Client: The target is the bacterial leucine-responsive regulatory protein: MLDDIDIKLLKTLQQEGRTKRNQLAELVGLSVPSVSDRLKKLEENKIIEGYYAKVNRIAFGLDILAYIHVIMESSKHYKSLITRVDKKPEILECHSVLGKGSHLIKVLVKNTEALEKLLGEIQSWPGVISTRTTFVLSTIKETTAINI

The starting nanobody, numbered sequentially along its chain, is: EVQLVESGGGVVQPGGSLRLSCAASGFTFSDSYMYWYRQAAGIERELIASIFSLGGTYYVDSVKGRFTISRDNSENTMYLQMNSLRAEDTGLYYCARMEMRPVGGGTLSYETVFYWGQGTLVTVSS

Co-folded model of the target and the binder:
Amino acid sequence: MLDDIDIKLLKTLQQEGRTKRNQLAELVGLSVPSVSDRLKKLEENKIIEGYYAKVNRIAFGLDILAYIHVIMESSKHYKSLITRVDKKPEILECHSVLGKGSHLIKVLVKNTEALEKLLGEIQSWPGVISTRTTFVLSTIKETTAINI
Amino acid sequence: EVQLVESGGGVVQPGGSLRLSCAASGFTFSDSYMYWYRQAAGIERELIASIFSLGGTYYVDSVKGRFTISRDNSENTMYLQMNSLRAEDTGLYYCARMEMRPVGGGTLSYETVFYWGQGTLVTVSS
């Protein structure tokens, strides 16, 4: 299972994903090969799910960040929804949620016309009754680092 | 009461033309987001064209260059001019209106509500 050394490696990598192997080895008091073996196991076991660059959306004119609740008539069409969501690069997240609406999606588009187009497409999906859109004015905090 | 009534469907030969109309009432037409959808037999309804309140238009690739969406705000009517028709264009054509309604007491959350017409049938066959 995970030990204190694994946790220290994970904490560091969540903040600085490009931390060099020798720096990690120094941090935990191990050899570079030992750290590499640990990281390989963490990756193989899906404890580390991947490494990604975070890109500044403003640099690309993607000005509309919003959350859309999708209200479905029944669970009959949930599989179709998942497939269609997966095909839309404008959709960054999709969550099955409790309460009003069955799914919550996070979308990023260029402008209001792009949003209107996306909403029209979603409305054509099987079982979609309606949507509710909440616009994001600003993002105060956004992190992938979990408290471990 | 919001009403949308499509007309202009019919039977045409491949390569022919049709003009569909959507007569609208019960809302402020000039401020509305309007859409054309089609549904072929055994296939789910698909968005094919839209026209925004400020005049911007969108078309799916399969109709781009052949279909033209337009609106006449004085007649509360939206149109779809369909040229160079193909067999795969056969289906029921629906006009739709999107309304965004503010909810939740703030101005940041909006419910989207769609209104649909009954559809007009277009058949492209020899």
């Amino acid at each position: 299972m995970l030990d204190d050394i694994d946790i220290k490696l994970l904490k560091t990598l969540q903040q600085e994903g490009r931390t060099k192997r020798n720096q990690l080895a120094e941090l935990v008091g191990l050899s570079v090969p030992s750290v590499s073996d640990r990281l390989k196991k963490l990756e193989e076991n899906k404890i580390i799910e991947g490494y990604y660059a975070k890109v500044n959306r403003i640099a690309f004119g993607l000005d509309i960040l919003a959350y859309i609740h999708v209200i479905m008539e029944s669970s009959k069409h949930y599989k179709s929804l998942i497939t269609r969501v997966d095909k839309k690069p404008e959709i960054l997240e999709c969550h099955s949620v409790l309460g009003k609406g069955s799914h919550l999606i996070k979308v990023l588009v260029k402008n209001t016309e792009a949003l209107e187009k996306l909403l029209g497409e979603i409305q054509s999906w099987p079982g979609v009754i309606s949507t509710r859109t909440t616009f994001v004015l600003s993002t105060i905090k956004e992190t992938t680092a979990i408290n471990i | 009461e919001v009403q949308l009534v499509e007309s202009g469907g019919g039977v045409v030969q491949p390569g022919g033309s049709l003009r569909l109309s959507c007569a609208a009432s019960g809302f402020t037409f000039s401020d509305s987001y309007m859409y054309w959808y089609r549904q072929a037999a055994g296939i789910e309804r698909e968005l094919i064209a839209s026209i925004f309140s400020l005049g911007g238009t969108y078309y799916v690739d399969s109709v781009k260059g052949r279909f033209t969406i337009s609106r006449d705000n004085s007649e509360n009517t939206m149109y779809l001019q369909m040229n160079s028709l193909r067999a795969e264009d056969t289906g029921l054509y629906y006009c739709a209106r999107m309304e965004m309604r503010p909810v939740g007491g703030g101005t940041l959350s909006y419910e989207t509500v769609f209104y649909w017409g009954q559809g007009t049938l277009v058949t492209v066959s020899s």

Consultant: All structures and binding outcomes here are computational estimates, not measurements.

Client: In the first round, is the binder's F to Y at position 52, with L to S at position 54, deleterious to binding?

Consultant: No, it is predicted to be neutral, so the start remains the running best. In CDR2, F52 rests against target E113. Y52 keeps that contact, hydrogen-bonds to the E113 backbone and reaches target E116. S54 grazes E113, whereas L54 has no steady partner. The added contacts bring no clear benefit.

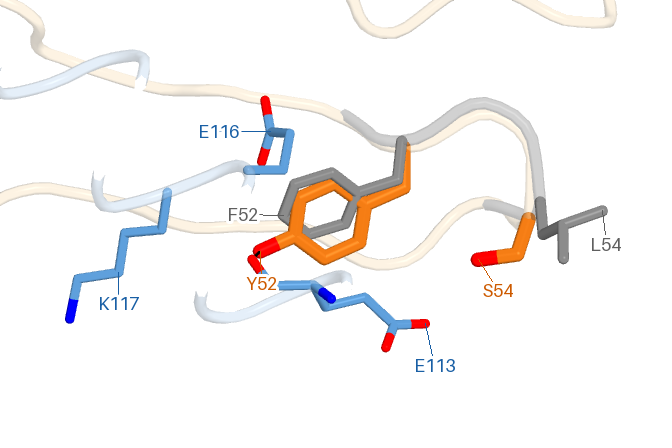
F to Y at position 52 and L to S at position 54, with old side chains gray, new ones orange and target E113, E116 and K117 blue. Throughout, dashed lines are the polar contacts of just the one model drawn; the text counts only contacts that most of the models share.

Client: I'm tempted to drop G to I at position 56. Would I miss a better binder?

Consultant: No, drop it; predicted binding declines. This CDR2 glycine only brushes target E113, and the isoleucine variant cannot be placed reliably. Perhaps the loop needs glycine's small size or backbone freedom.

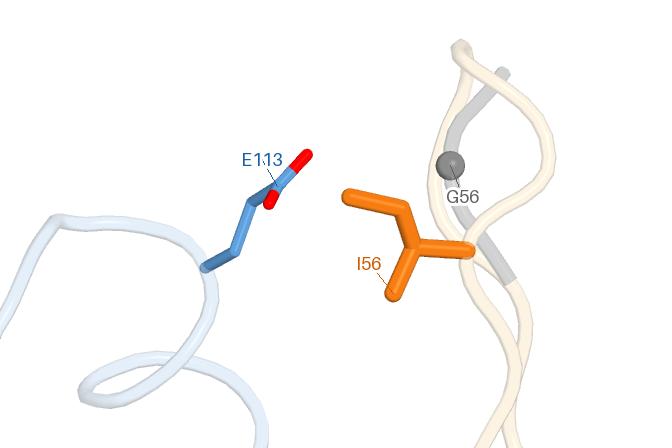
G to I at position 56, with target E113.

Client: Does Y to V at position 33 outperform the running best?

Consultant: Yes, by a large predicted margin, and it becomes the running best. In CDR1, Y33 lies against target E116 and hydrogen-bonds to it; valine keeps only the packing. I infer that a compact side chain fits here well enough to outweigh the lost bond.

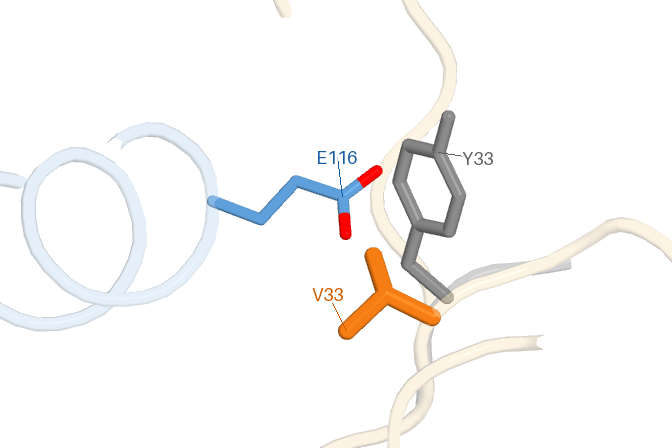
Y to V at position 33, with target E116.

Client: With F to I at position 52 and Y to E at position 58, would the binder hold on more firmly?

Consultant: No, far less firmly in the prediction, so neither stays. These CDR2 rings cover a target helix: F52 meets E113 and E116, while Y58 lies on K117 and hydrogen-bonds to E121. The variant has no trustworthy bound structure. Lost aromatic surface or repulsion from E121 could be responsible.

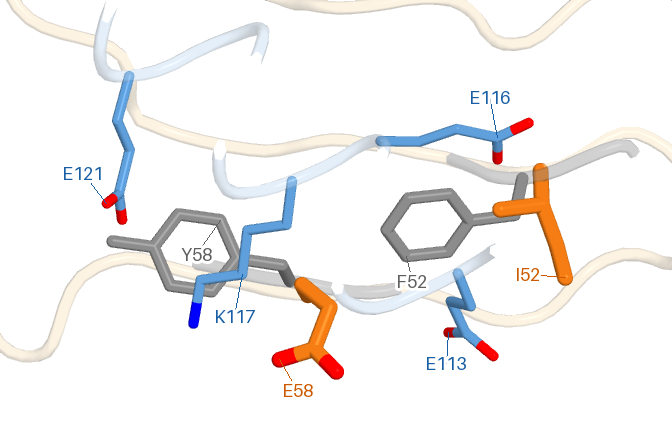
F to I at position 52 and Y to E at position 58, with target E113, E116, K117 and E121.

Client: What is the expected effect of L to K at position 54 with F to L at position 114?

Consultant: It is expected to diminish binding sharply, so the running best stands. K54 loses leucine's faint touch on target E113, while L114 in CDR3 still meets target Q123. Elsewhere, binder E44 gains a salt bridge to target R84, but contacts with target L119, G120 and E121 are lost. Neither substitution can be blamed alone.

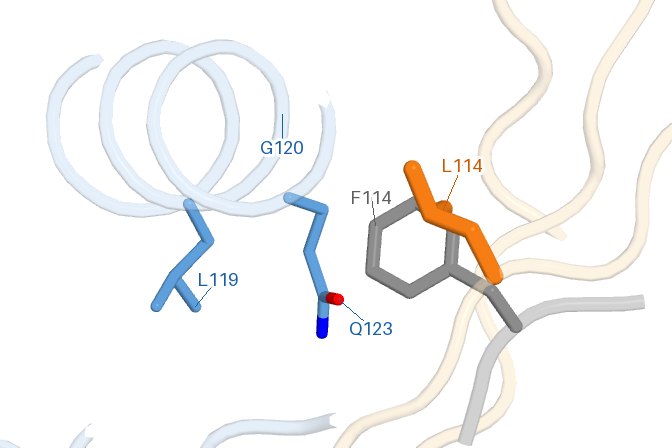
F to L at position 114, with target L119, G120 and Q123.

Client: Is Y to H at position 35 deleterious?

Consultant: Yes, it is predicted to be severely so, and tyrosine stays. Y35 in CDR1 hydrogen-bonds to the backbone of target E116 and covers target G120. Histidine scarcely reaches E116, and CDR3 loses contacts with target L119 and T131. Tyrosine's length probably matters, since glycine leaves the helix surface open to a large ring.

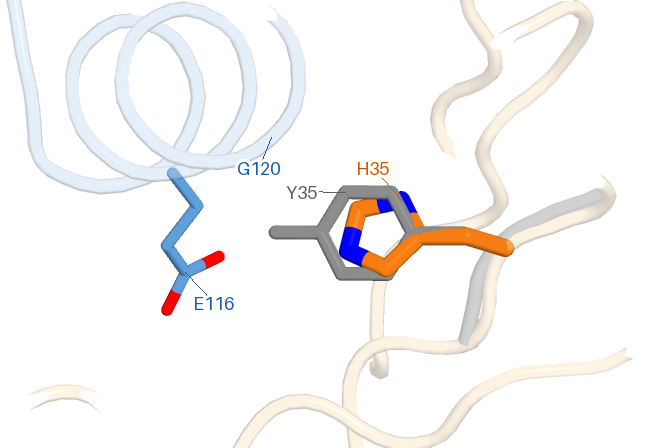
Y to H at position 35, with target E116 and G120.

Client: If I drop V to A at position 103 with Y to F at position 110, do I miss a better binder?

Consultant: No, drop the pair; computed binding falls steeply. Both CDR3 positions keep their target contacts: 103 with R132, and 110 with F135 and the T133 backbone. Binder E111 picks up R132, and binder M100 leaves target L119. These small shifts do not readily explain the loss.

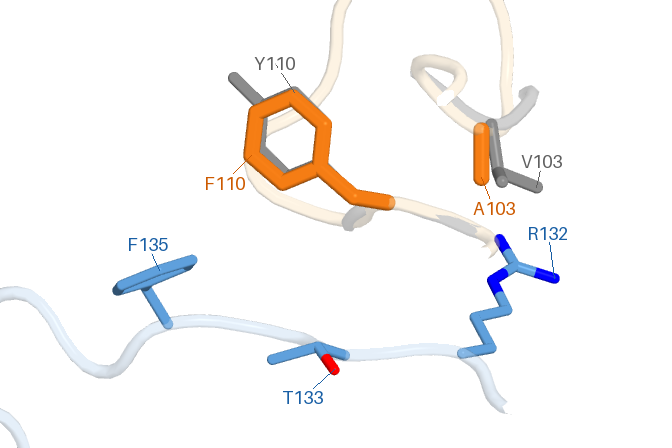
Y to F at position 110 and V to A at position 103, with target R132, T133 and F135.

Client: Is it correct that L to S at position 54, alone, outperforms the running best?

Consultant: Yes, it is predicted to, and it is carried forward. Leucine merely skims target E113, whereas serine hydrogen-bonds to it, and a hydroxyl plausibly suits that carboxylate better. The same substitution gives no gain in the first round, where the binder also has Y52 and Y33, so its value seems to depend on its neighbours.

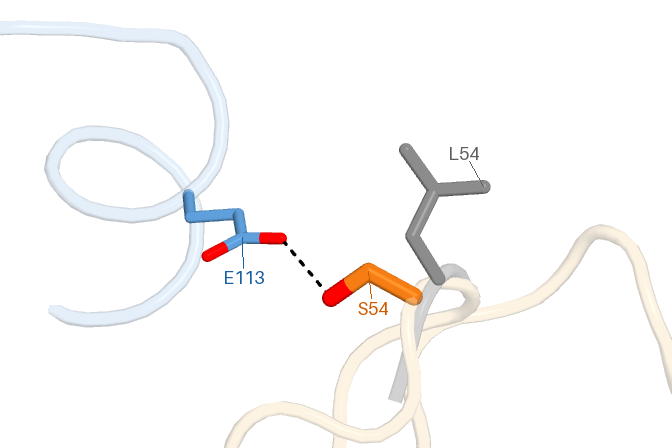
L to S at position 54, with target E113.

Client: Would L to M at position 108 give a firmer hold?

Consultant: No, the modelled hold is about the same, so leucine stays. Either CDR3 residue pairs its backbone with target F135 and leans on target L137, suggesting that the two hydrophobic side chains are interchangeable here.

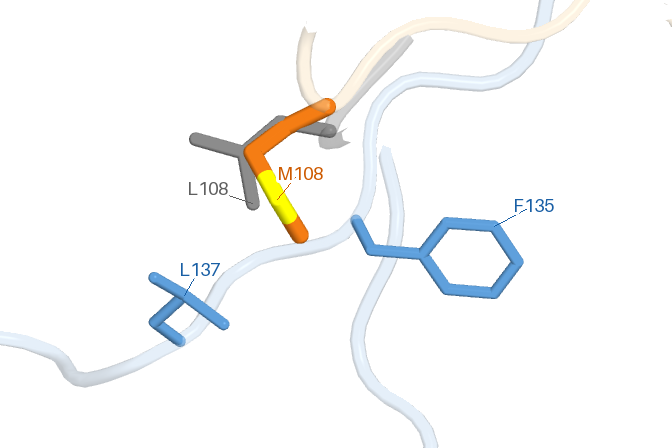
L to M at position 108, with target F135 and L137.

Client: For my report, what should I expect from M to V at position 34 with Y to L at position 110?

Consultant: Expect diminished binding; the pair is set aside. Position 34 in CDR1 has no stable target contact either way. L110 retains tyrosine's contacts with target T133 and F135. Binder S109 gains target R132, but binder M100 loses F135. Poorer packing around F135 or a change within the nanobody could explain it.

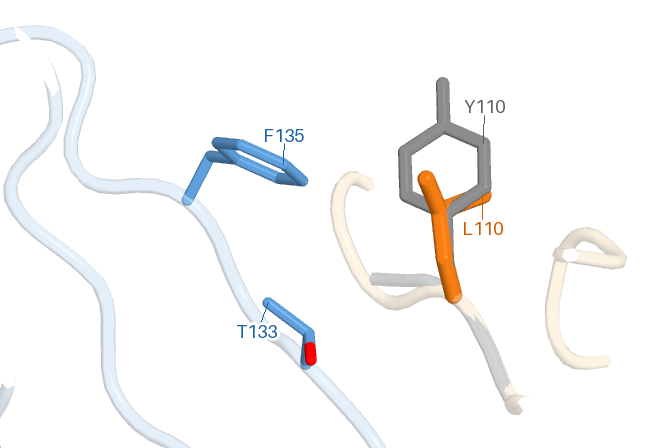
Y to L at position 110, with target T133 and F135.

Client: Does L to P at position 108 harm binding?

Consultant: No, it is computed to be neutral, and the running best is unchanged. Proline keeps the backbone bond to target F135 but gives up target L137, while binder E44 gains a salt bridge to target R84. The backbone seems to matter more here than the side chain.

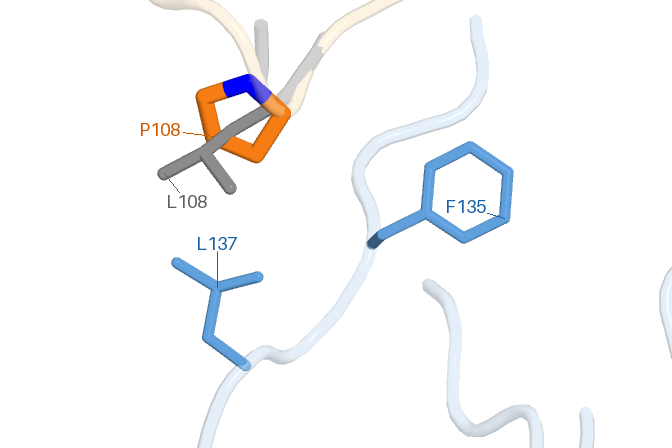
L to P at position 108, with target F135 and L137.

Client: Would leaving out F to S at position 114 cost me a better binder?

Consultant: No, leave it out; predicted binding is far weaker. F114 lies over target G120 and Q123, and with serine no dependable complex emerges. A small polar group probably cannot replace the ring's broad contact with the helix.

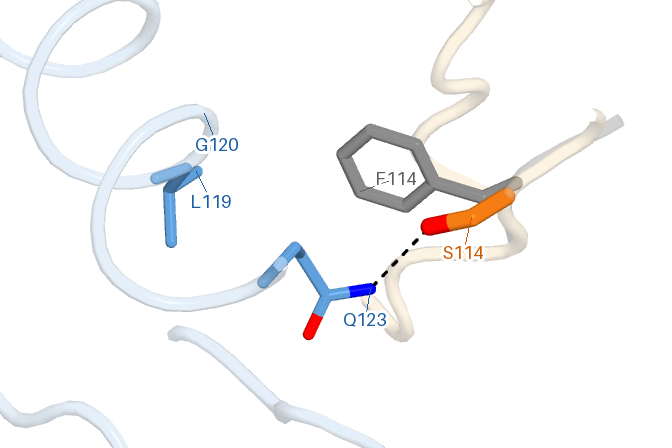
F to S at position 114, with target L119, G120 and Q123.

Client: Does Y to N at position 58 with M to I at position 100 beat the running best?

Consultant: No, it is predicted to underperform badly and is not kept. Y58 engages target K117 and E121, while M100 in CDR3 nestles against target L119 and F135. The variant's placement is uncertain. Both replacements have less reach, so either might be the cause.

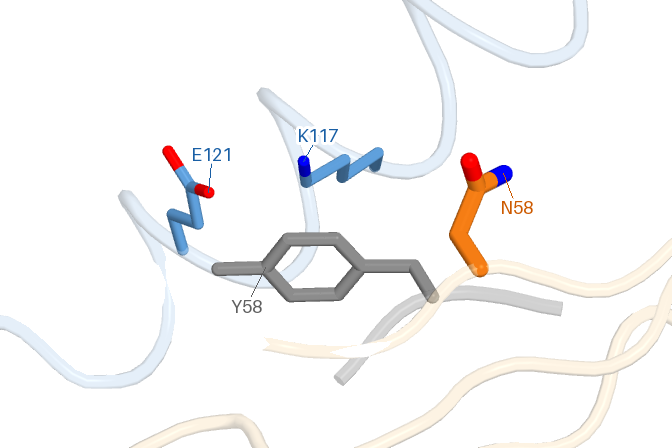
Y to N at position 58, with target K117 and E121.

Client: Would the binder grip more firmly with V to Y at position 33?

Consultant: No, the predicted grip is much weaker, so valine stays. Both residues touch target E116, and this time tyrosine makes no hydrogen bond. This reversal supports the idea that the position prefers less bulk.

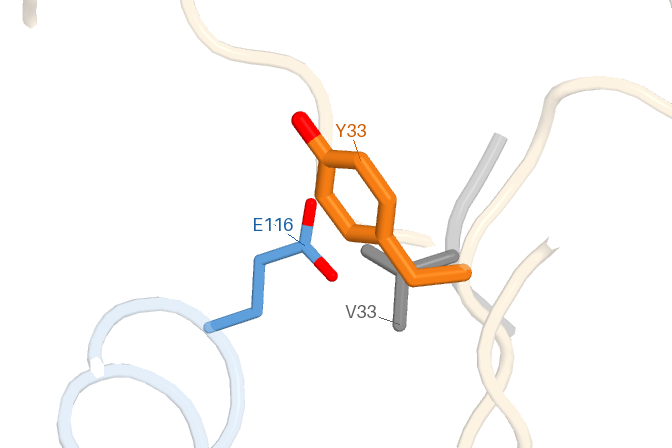
V to Y at position 33, with target E116.

Client: What is the expected effect of S to T at position 109 with T to N at position 112?

Consultant: It is expected to enhance binding, and both join the running best. In CDR3, T109 keeps serine's hydrogen bond to target T134 and adds packing against target R132. N112 preserves contact with target L119 and backbone pairing with target T131. It loses another bond to the T131 backbone, but packs against that residue and hydrogen-bonds to target T133. Binder Y35 also gains packing on target E116, while binder M100 loses L119. A closer fit along the target strand is plausible, though the credit cannot be divided.

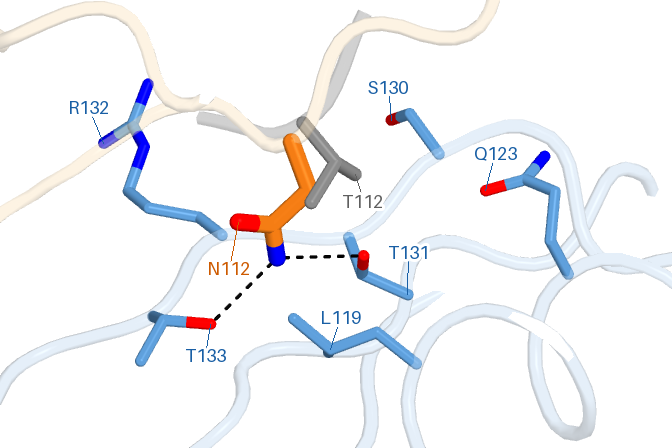
T to N at position 112, with target L119, Q123, S130, T131, R132 and T133.

Client: Which design ranks best overall?

Consultant: The one combining Y to V at position 33, L to S at position 54, S to T at position 109 and T to N at position 112. It has a confidently modelled interface and is predicted to bind far better than the start. Its sequence is: EVQLVESGGGVVQPGGSLRLSCAASGFTFSDSVMYWYRQAAGIERELIASIFSSGGTYYVDSVKGRFTISRDNSENTMYLQMNSLRAEDTGLYYCARMEMRPVGGGTLTYENVFYWGQGTLVTVSS

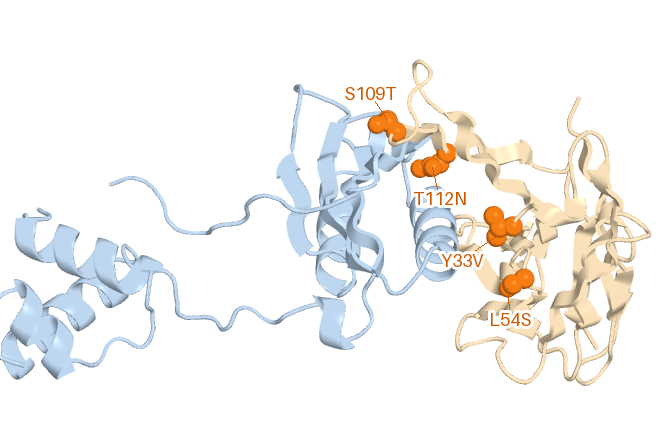
The whole final complex, with the target pale blue, the binder pale orange and side chains that differ from the start as orange spheres.

Client: What does this target want from a binder?

Consultant: Along the target helix from E113 to S124, the predictions favor compact valine at binder position 33, hydrogen-bonding serine at 54, tyrosine at 35 and phenylalanine at 114. Binder F52 and Y58 add aromatic packing, though neither is varied alone, and framework Y37 and L47 make contacts that remain untested.

Along the target strand from T131 to F135, they favor backbone pairing through binder positions 108, 110 and 112, with polar T109 and N112 together, and M100 and Y110 against F135. Position 108 tolerates leucine, methionine or proline.

They disfavor tyrosine at 33, histidine at 35, isoleucine at 56 and serine at 114. Replacing Y58 or Y110 also looks risky, although that evidence comes only from paired substitutions.